Biochemist: The target is the Organic solvent tolerance-like N-terminal domain-containing protein from Pseudomonadota.

Target sequence: MSKRPIRTFKHCMLTVCTFMLLPYASLALDSDKEQGVTWEADGDSSMKIVGDLRILEMSKNVRVTQGTLEILGDEATFEHSVITGELKKVTVRGNPVQYQQQLNDEGGIVVGSSRTLSFFTDEIDGNTILELVGEASIKSPDSTMKCSAITYVVDQDLIREAVGPCAGALSPTAN

Starting minibinder: DDETIFFDLDVTEDGLEFEADGERFEITRSDPEKAIEALFRLRERLGDTRLFRFLRAKIRALLAQ

Structure prediction before any mutation:
């Protein structure tokens, strides 16, 4: 009686349902962190070692991607740990640098711009941070904020810091 | 076509100053009742937008010091 149908059925269904739910947790901001950072550039590149950092510099039509995250600019600097090979920080410069990314939960697209954009992981909380400096702008589906500098926390879709003067606007989808 | 709300965010050790939709907000750690009133007024003007959430976070951080 208790041999096959109940044990096999319940175990198989529970296992399959649990396993299948994990791959669909997030398809945008959260899943982007699981992707590798890639880049393209049209100009020459150079590399040097400074202390514990391997610094790669490149120019001309720079494109940096990580899943749906995309940064476009004129020049970039990539800093890697010599010890671990880990990418620590990317700095992109342009007139302007342009950023975009797909938000979680069909929240639309966030777009940003600045003169300089830095992309790195906060070592304390593990969040991906964008620091936009120089005529900084972040446009979300519900609002736009423009400042001299903006610190944007990608994982949380949250502006953490802003340096004035600032101006904001509501978008048609707000309220 | 979007409604533009100009503000000048000025953050100091003692307080937070900004202007939103023609109204100036001046909030200090010593006057938490002003901060609460500002949150209600900002919520009414901006809705639950990312702009409002940013300003709310700054006000809450000031009060937590």

Structural biologist: All structures and binding outcomes here are computed, and none has been tested experimentally.

Biochemist: The first trial changes the binder with E3S, I5D and L51I. E3 and I5 make backbone hydrogen bonds to target L170 and G168, and I5 packs against L170. L51 contacts target S143 and G168. Worth it?

Structural biologist: Probably not; binding is predicted to fall, and no reliable pose emerges. Putting a charge against L170 may be costly, but the changes can't be separated.

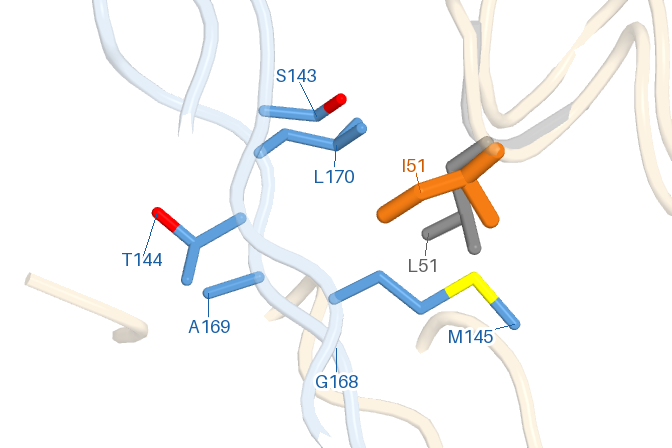
L51I near target S143, M145 and L170, with the old side chain gray, the new one orange and target residues blue. Dashes in these pictures mark polar contacts in a single prediction; the text counts only contacts that most of the models share.

Biochemist: Binder L9 rests on target C166, L51 on G168, and F54 on M145, I159, E161 and A162. What do L9E, L51A and F54V do to binding?

Structural biologist: They weaken predicted binding sharply, leaving no convincing complex. Shrinking two hydrophobic side chains and charging another probably strips away too much packing.

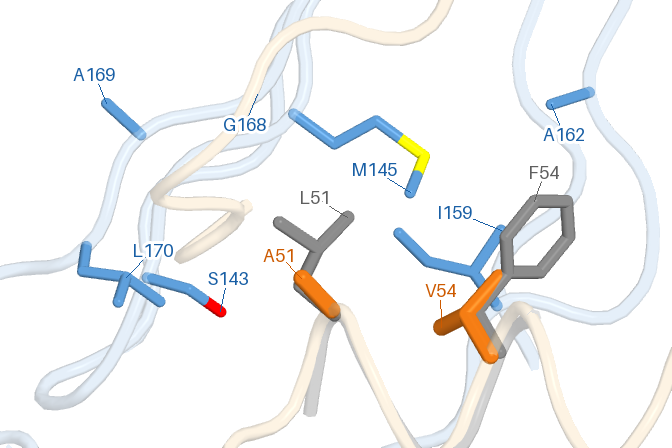
F54V and L51A laid onto the earlier pose, near target M145, I159 and L170.

Biochemist: Binder R50 forms salt bridges with target D142 and D157, and neighboring L51 contacts S143 and G168. Do R50K and L51Y make the association less stable?

Structural biologist: Yes, it is predicted to be less stable, with no dependable pose. Lysine may bridge two carboxylates less well than arginine, or tyrosine may be too bulky.

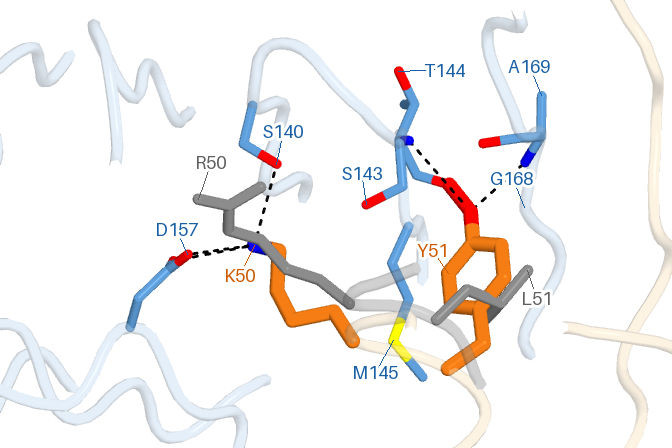
R50K and L51Y near target S140, S143 and D157.

Biochemist: Any binding benefit from D8E with L46Y? D8, in the binder's first strand, grazes target P165 and C166; L46, in its first helix, packs against L170.

Structural biologist: Yes, a predicted benefit, making this the current lead. E8 brushes C166 and A167, while Y46 stays on L170. Binder I5 gains a backbone hydrogen bond to L170 and F7 reaches A169, though T49 and L51 lose some contacts. The strand may sit better, but neither change can take sole credit.

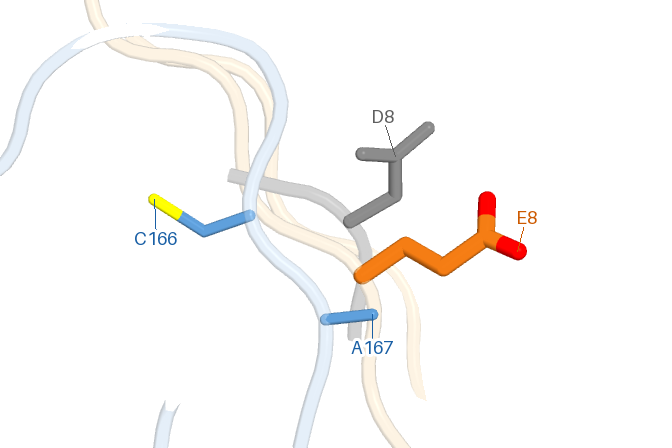
D8E beside target C166 and A167, with the old binder laid onto the new pose.

Biochemist: I'm thinking about L51I alone, in the binder's second helix. The leucine now packs against target L170. Worth it?

Structural biologist: Probably, yes. A large gain in binding is predicted, and I51 joins E8 and Y46 in the current lead. It contacts S143 and M145 as well as L170, so isoleucine's branching near the backbone seems to fit this patch better. The first trial included the same change, showing how a combination can hide a useful one.

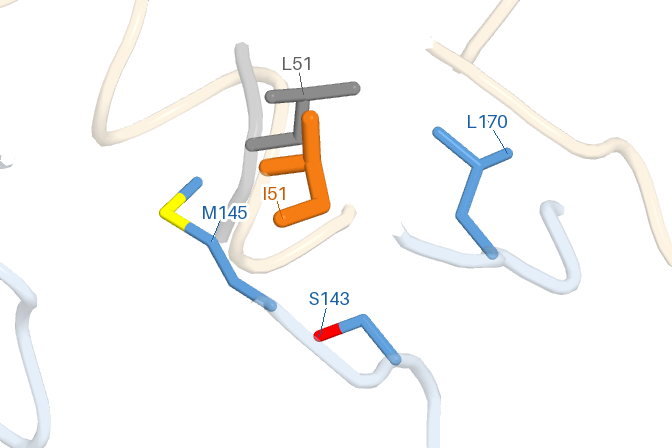
L51I among target S143, M145 and L170.

Biochemist: Binder F6 lies against target A169, and K58 forms a salt bridge with E161. What do F6R and K58L do?

Structural biologist: Predicted binding drops steeply, and the binder finds no reliable pose. Losing the aromatic packing, the charge pair or both could be responsible.

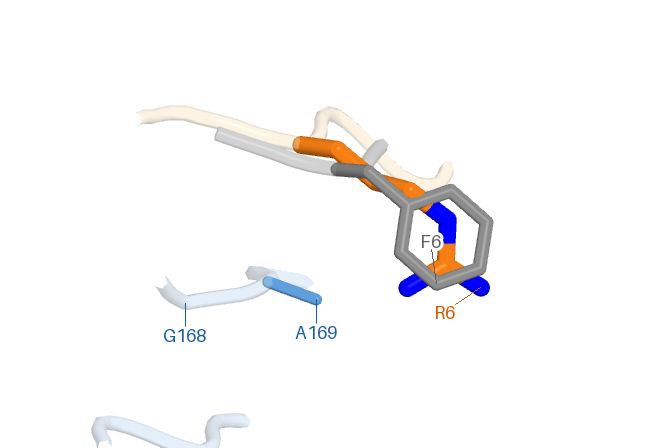
F6R beside target G168 and A169.

Biochemist: Binder F7 covers target M145 and A167 through L170, with a backbone hydrogen bond to G168. Does F7Y make the association less stable?

Structural biologist: No, predicted stability is about the same, so the current lead keeps F7. Tyrosine retains the G168 bond and adds one to the T144 backbone, but no longer packs on M145 or L170. Those effects may cancel.

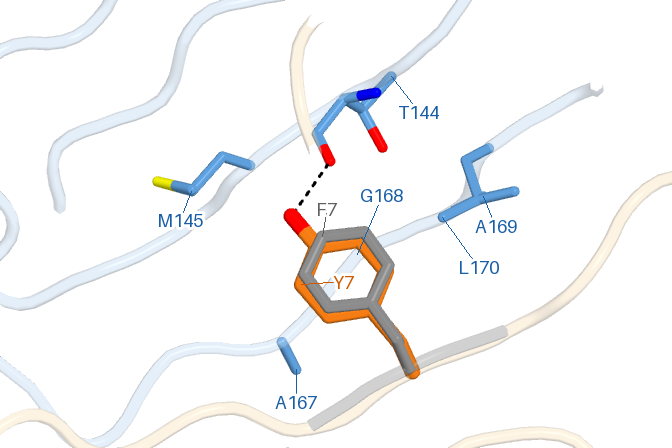
F7Y near target T144, M145 and G168.

Biochemist: Any benefit from D2N with I51Y? Binder D2 only skims target T173, while I51 sits against S143, M145 and L170.

Structural biologist: None. The pair is a major predicted liability, with no credible pose. Both variants carrying Y51 fare poorly, suggesting crowding, although neither tests it alone.

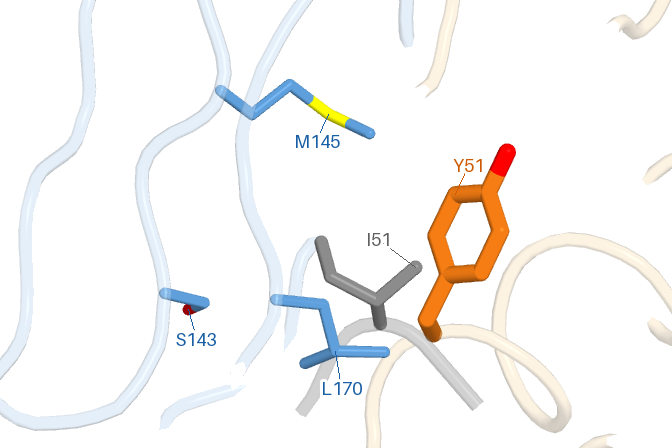
I51Y among target S143, M145 and L170.

Biochemist: Next are D1E, F6L and F7M. Binder D1 has a backbone-mediated hydrogen bond with target T173, F6 contacts A169, and F7 spans M145 and A167 through L170. Worth it?

Structural biologist: Probably not; binding is predicted to fall a long way, and the placement becomes uncertain. Leucine and methionine remain hydrophobic but may not replace the rings' broad, flat surfaces.

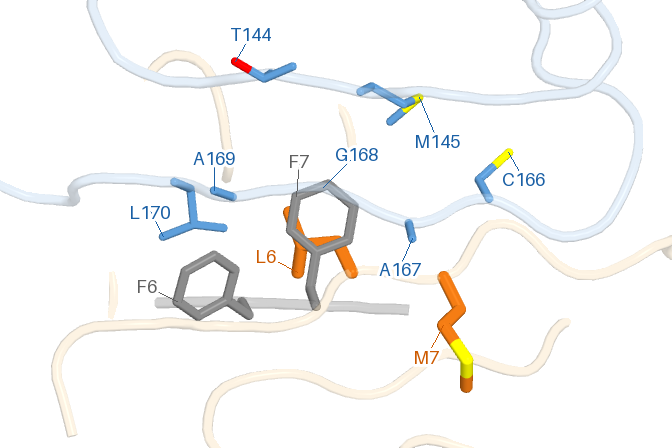
F7M and F6L laid onto the earlier pose, near target M145, G168 and A169.

Biochemist: What do F7N and E8D do to binding? Binder F7 has that broad contact around target G168, while E8 just brushes C166 and A167.

Structural biologist: They greatly weaken it in the prediction, and no trustworthy complex forms. Small, polar asparagine probably can't cover the hydrophobic patch, though reverting position 8 may contribute.

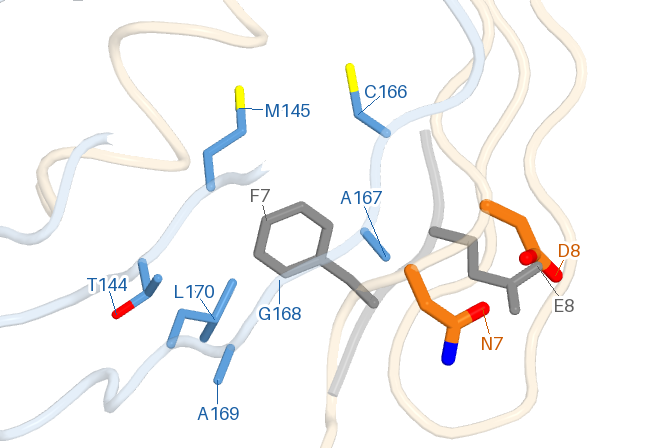
F7N and E8D laid onto the earlier pose, near target M145, C166 and A167.

Biochemist: Binder D1 bonds with target T173, D10 grazes G164 and P165, and D48 grazes D142. Do D1E, D10N and D48V make the association less stable?

Structural biologist: Yes, that is the prediction. E1 has no lasting contact, N10 still grazes the same residues, and V48 brushes T173. Binder T49 loses P172 and F54 loses M145, so peripheral changes may disturb more central packing.

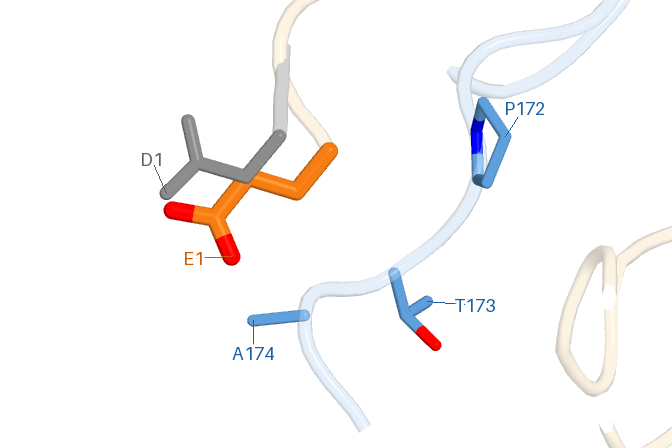
D1E near target P172, T173 and A174.

Biochemist: Any benefit from A57Q? That alanine, in the binder's second helix, makes no steady contact with the target.

Structural biologist: No benefit and no harm are predicted, and the current lead stands. Glutamine reaches far enough to hydrogen-bond with the backbone of target I159 and R160, while the D1 bond to T173 disappears. New hydrogen bonds needn't bring a net gain.

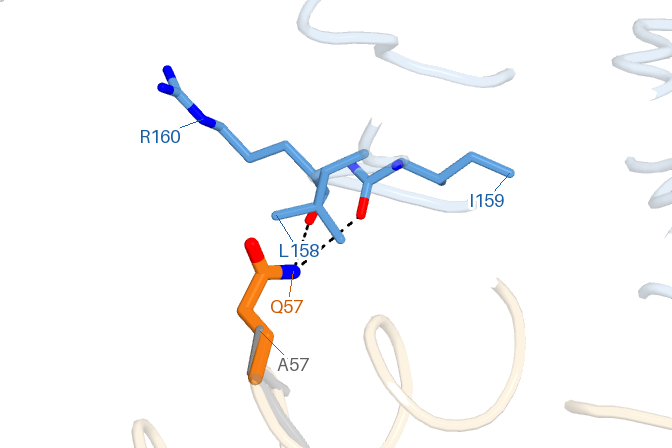
A57Q beside target L158, I159 and R160.

Biochemist: How about E8I, where the binder's glutamate only lightly touches target C166 and A167? Worth it?

Structural biologist: Probably not; a large fall in binding is predicted, with no reliable pose. Such light contacts don't explain it. The position may be exposed to solvent and prefer a polar side chain.

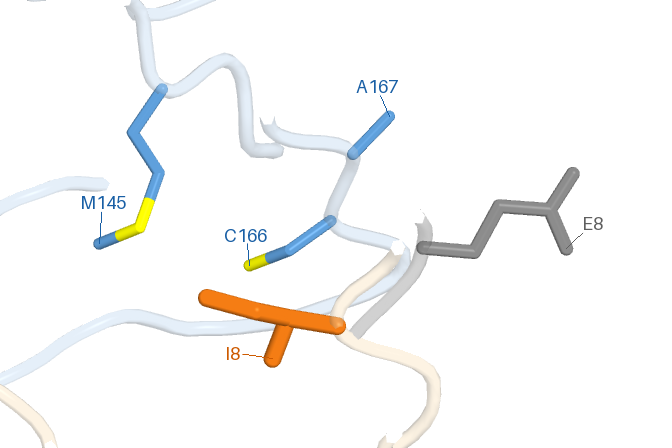
E8I near target M145, C166 and A167.

Biochemist: What does I51N do, given that the binder's isoleucine contacts target S143, M145 and L170?

Structural biologist: It weakens predicted binding severely, leaving no convincing pose. Asparagine is not much smaller, so its polar amide is probably a poor match for the greasy methionine and leucine.

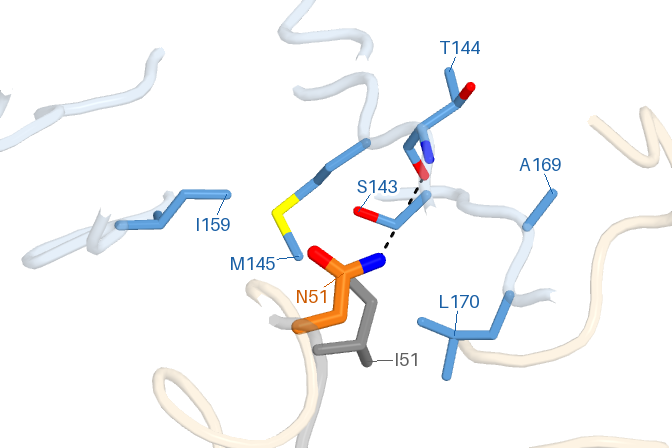
I51N near target S143, M145 and L170.

Biochemist: Binder D1 bonds with target T173. L9 packs against M145 and C166 and pairs with the C166 backbone. Do D1G and L9W make the association less stable?

Structural biologist: Yes, much less stable in the prediction, with no well-defined placement. Tryptophan may be too large to let the strands pair, although D1G isn't excluded.

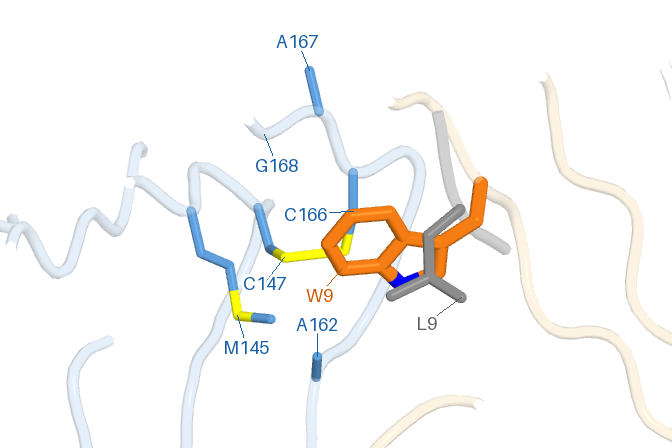
L9W near target M145, A162 and C166.

Biochemist: Any benefit from F25Y, L42M and A57Q together? They sit in the binder's third strand, first helix and second helix, and none of the old residues steadily contacts the target.

Structural biologist: Yes, a benefit is predicted, and all three enter the current lead. Q57 again bonds to the backbone of target I159 and R160, and D1 lets go of T173. Y25 and M42 make no lasting target contact. Since A57Q alone is neutral, they may help through the binder's own packing, but the contacts don't show how.

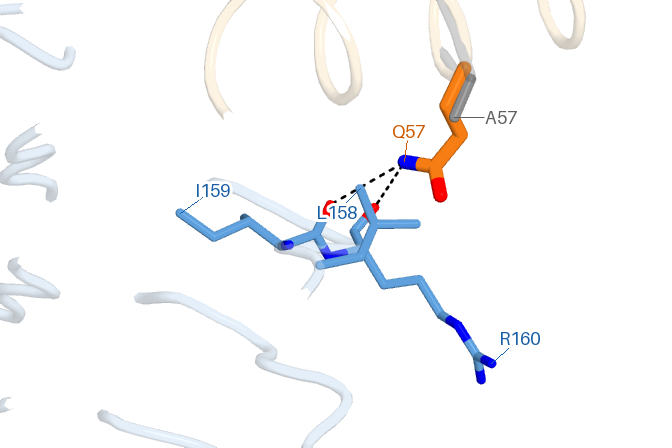
A57Q next to target L158, I159 and R160.

Biochemist: Consider D48K, in a binder loop where the aspartate grazes target D142. Worth it?

Structural biologist: Probably not; binding is predicted to fall despite the apparent charge match. K48 still only grazes D142. Binder R53 gains a hydrogen bond to the D157 backbone, but T49 loses D142 and F54 loses M145. Both variants replacing D48 lose that F54 contact, so the aspartate may help position the helix.

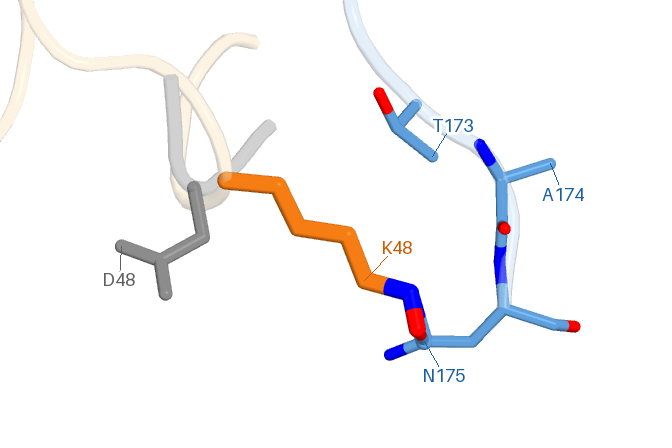
D48K near target T173, A174 and N175.

Biochemist: Binder I5 pairs with the backbone of target L170 and packs against L170 and P172. V11 brushes A162, and R43 has no steady contact. What do I5Y, V11I and R43T do?

Structural biologist: They weaken predicted binding substantially. Yet Y5 and I11 keep the old contacts, T43 makes no lasting ones, and binder T4 gains a hydrogen bond to target S171. The contacts leave this loss unexplained.

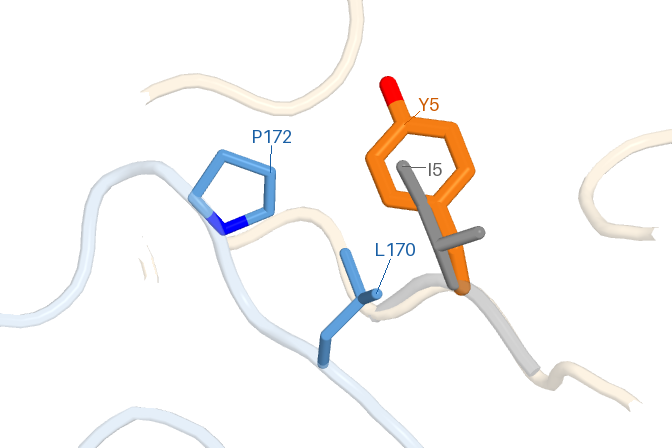
I5Y beside target L170 and P172.

Biochemist: Do I5L and R50E make the association less stable? Binder I5 rests on target L170 and P172, while R50 contacts S140 and forms salt bridges with D142 and D157.

Structural biologist: Yes, far less stable by prediction, with no dependable pose. A glutamate facing two aspartates is probably repelled, though I5L may add to the loss.

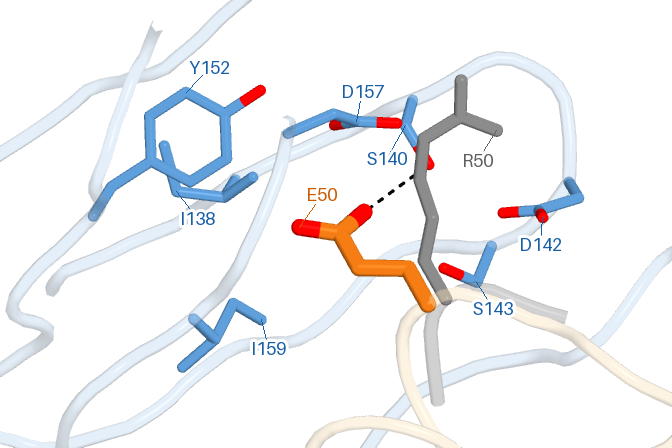
R50E near target S140, D142 and D157.

Biochemist: Which design is best overall?

Structural biologist: The one carrying D8E, F25Y, L42M, L46Y, L51I and A57Q. Its interface is confidently modelled, and it is predicted to bind far better than the start.

Final sequence: DDETIFFELDVTEDGLEFEADGERYEITRSDPEKAIEALFRMRERYGDTRIFRFLRQKIRALLAQ

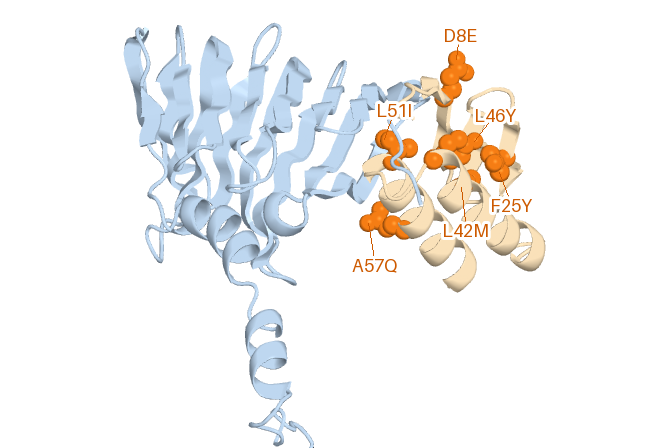
The whole final complex, with the target pale blue, the binder pale orange and the changed side chains as orange spheres.

Biochemist: So what does this target want from a binder?

Structural biologist: The predictions favor a strand whose backbone pairs with target C166, G168 and L170 through binder L9, F7 and I5. That strand supplies hydrophobic packing, with aliphatic side chains at 5 and 9 and rings at 6 and 7. Tyrosine is tolerated at 7.

Alongside it, the predictions favor isoleucine at 51, the clearest single gain, against target S143, M145 and L170. Binder Y46 also covers L170, and F54 covers M145, I159 and A162. Positive charges complement the target's acidic residues, with R50 facing D142 and D157, and K58 facing E161. Q57 adds hydrogen bonds but no predicted gain alone.

The clearest things to avoid are asparagine at 51, isoleucine at 8 and lysine at 48, each unfavorable by itself. On the weaker evidence of combined changes, the predictions also disfavor bulky rings at 5, 9 or 51, charges at 5, 6 or 9, losing the ring at 7 or 54, and an acid at 50.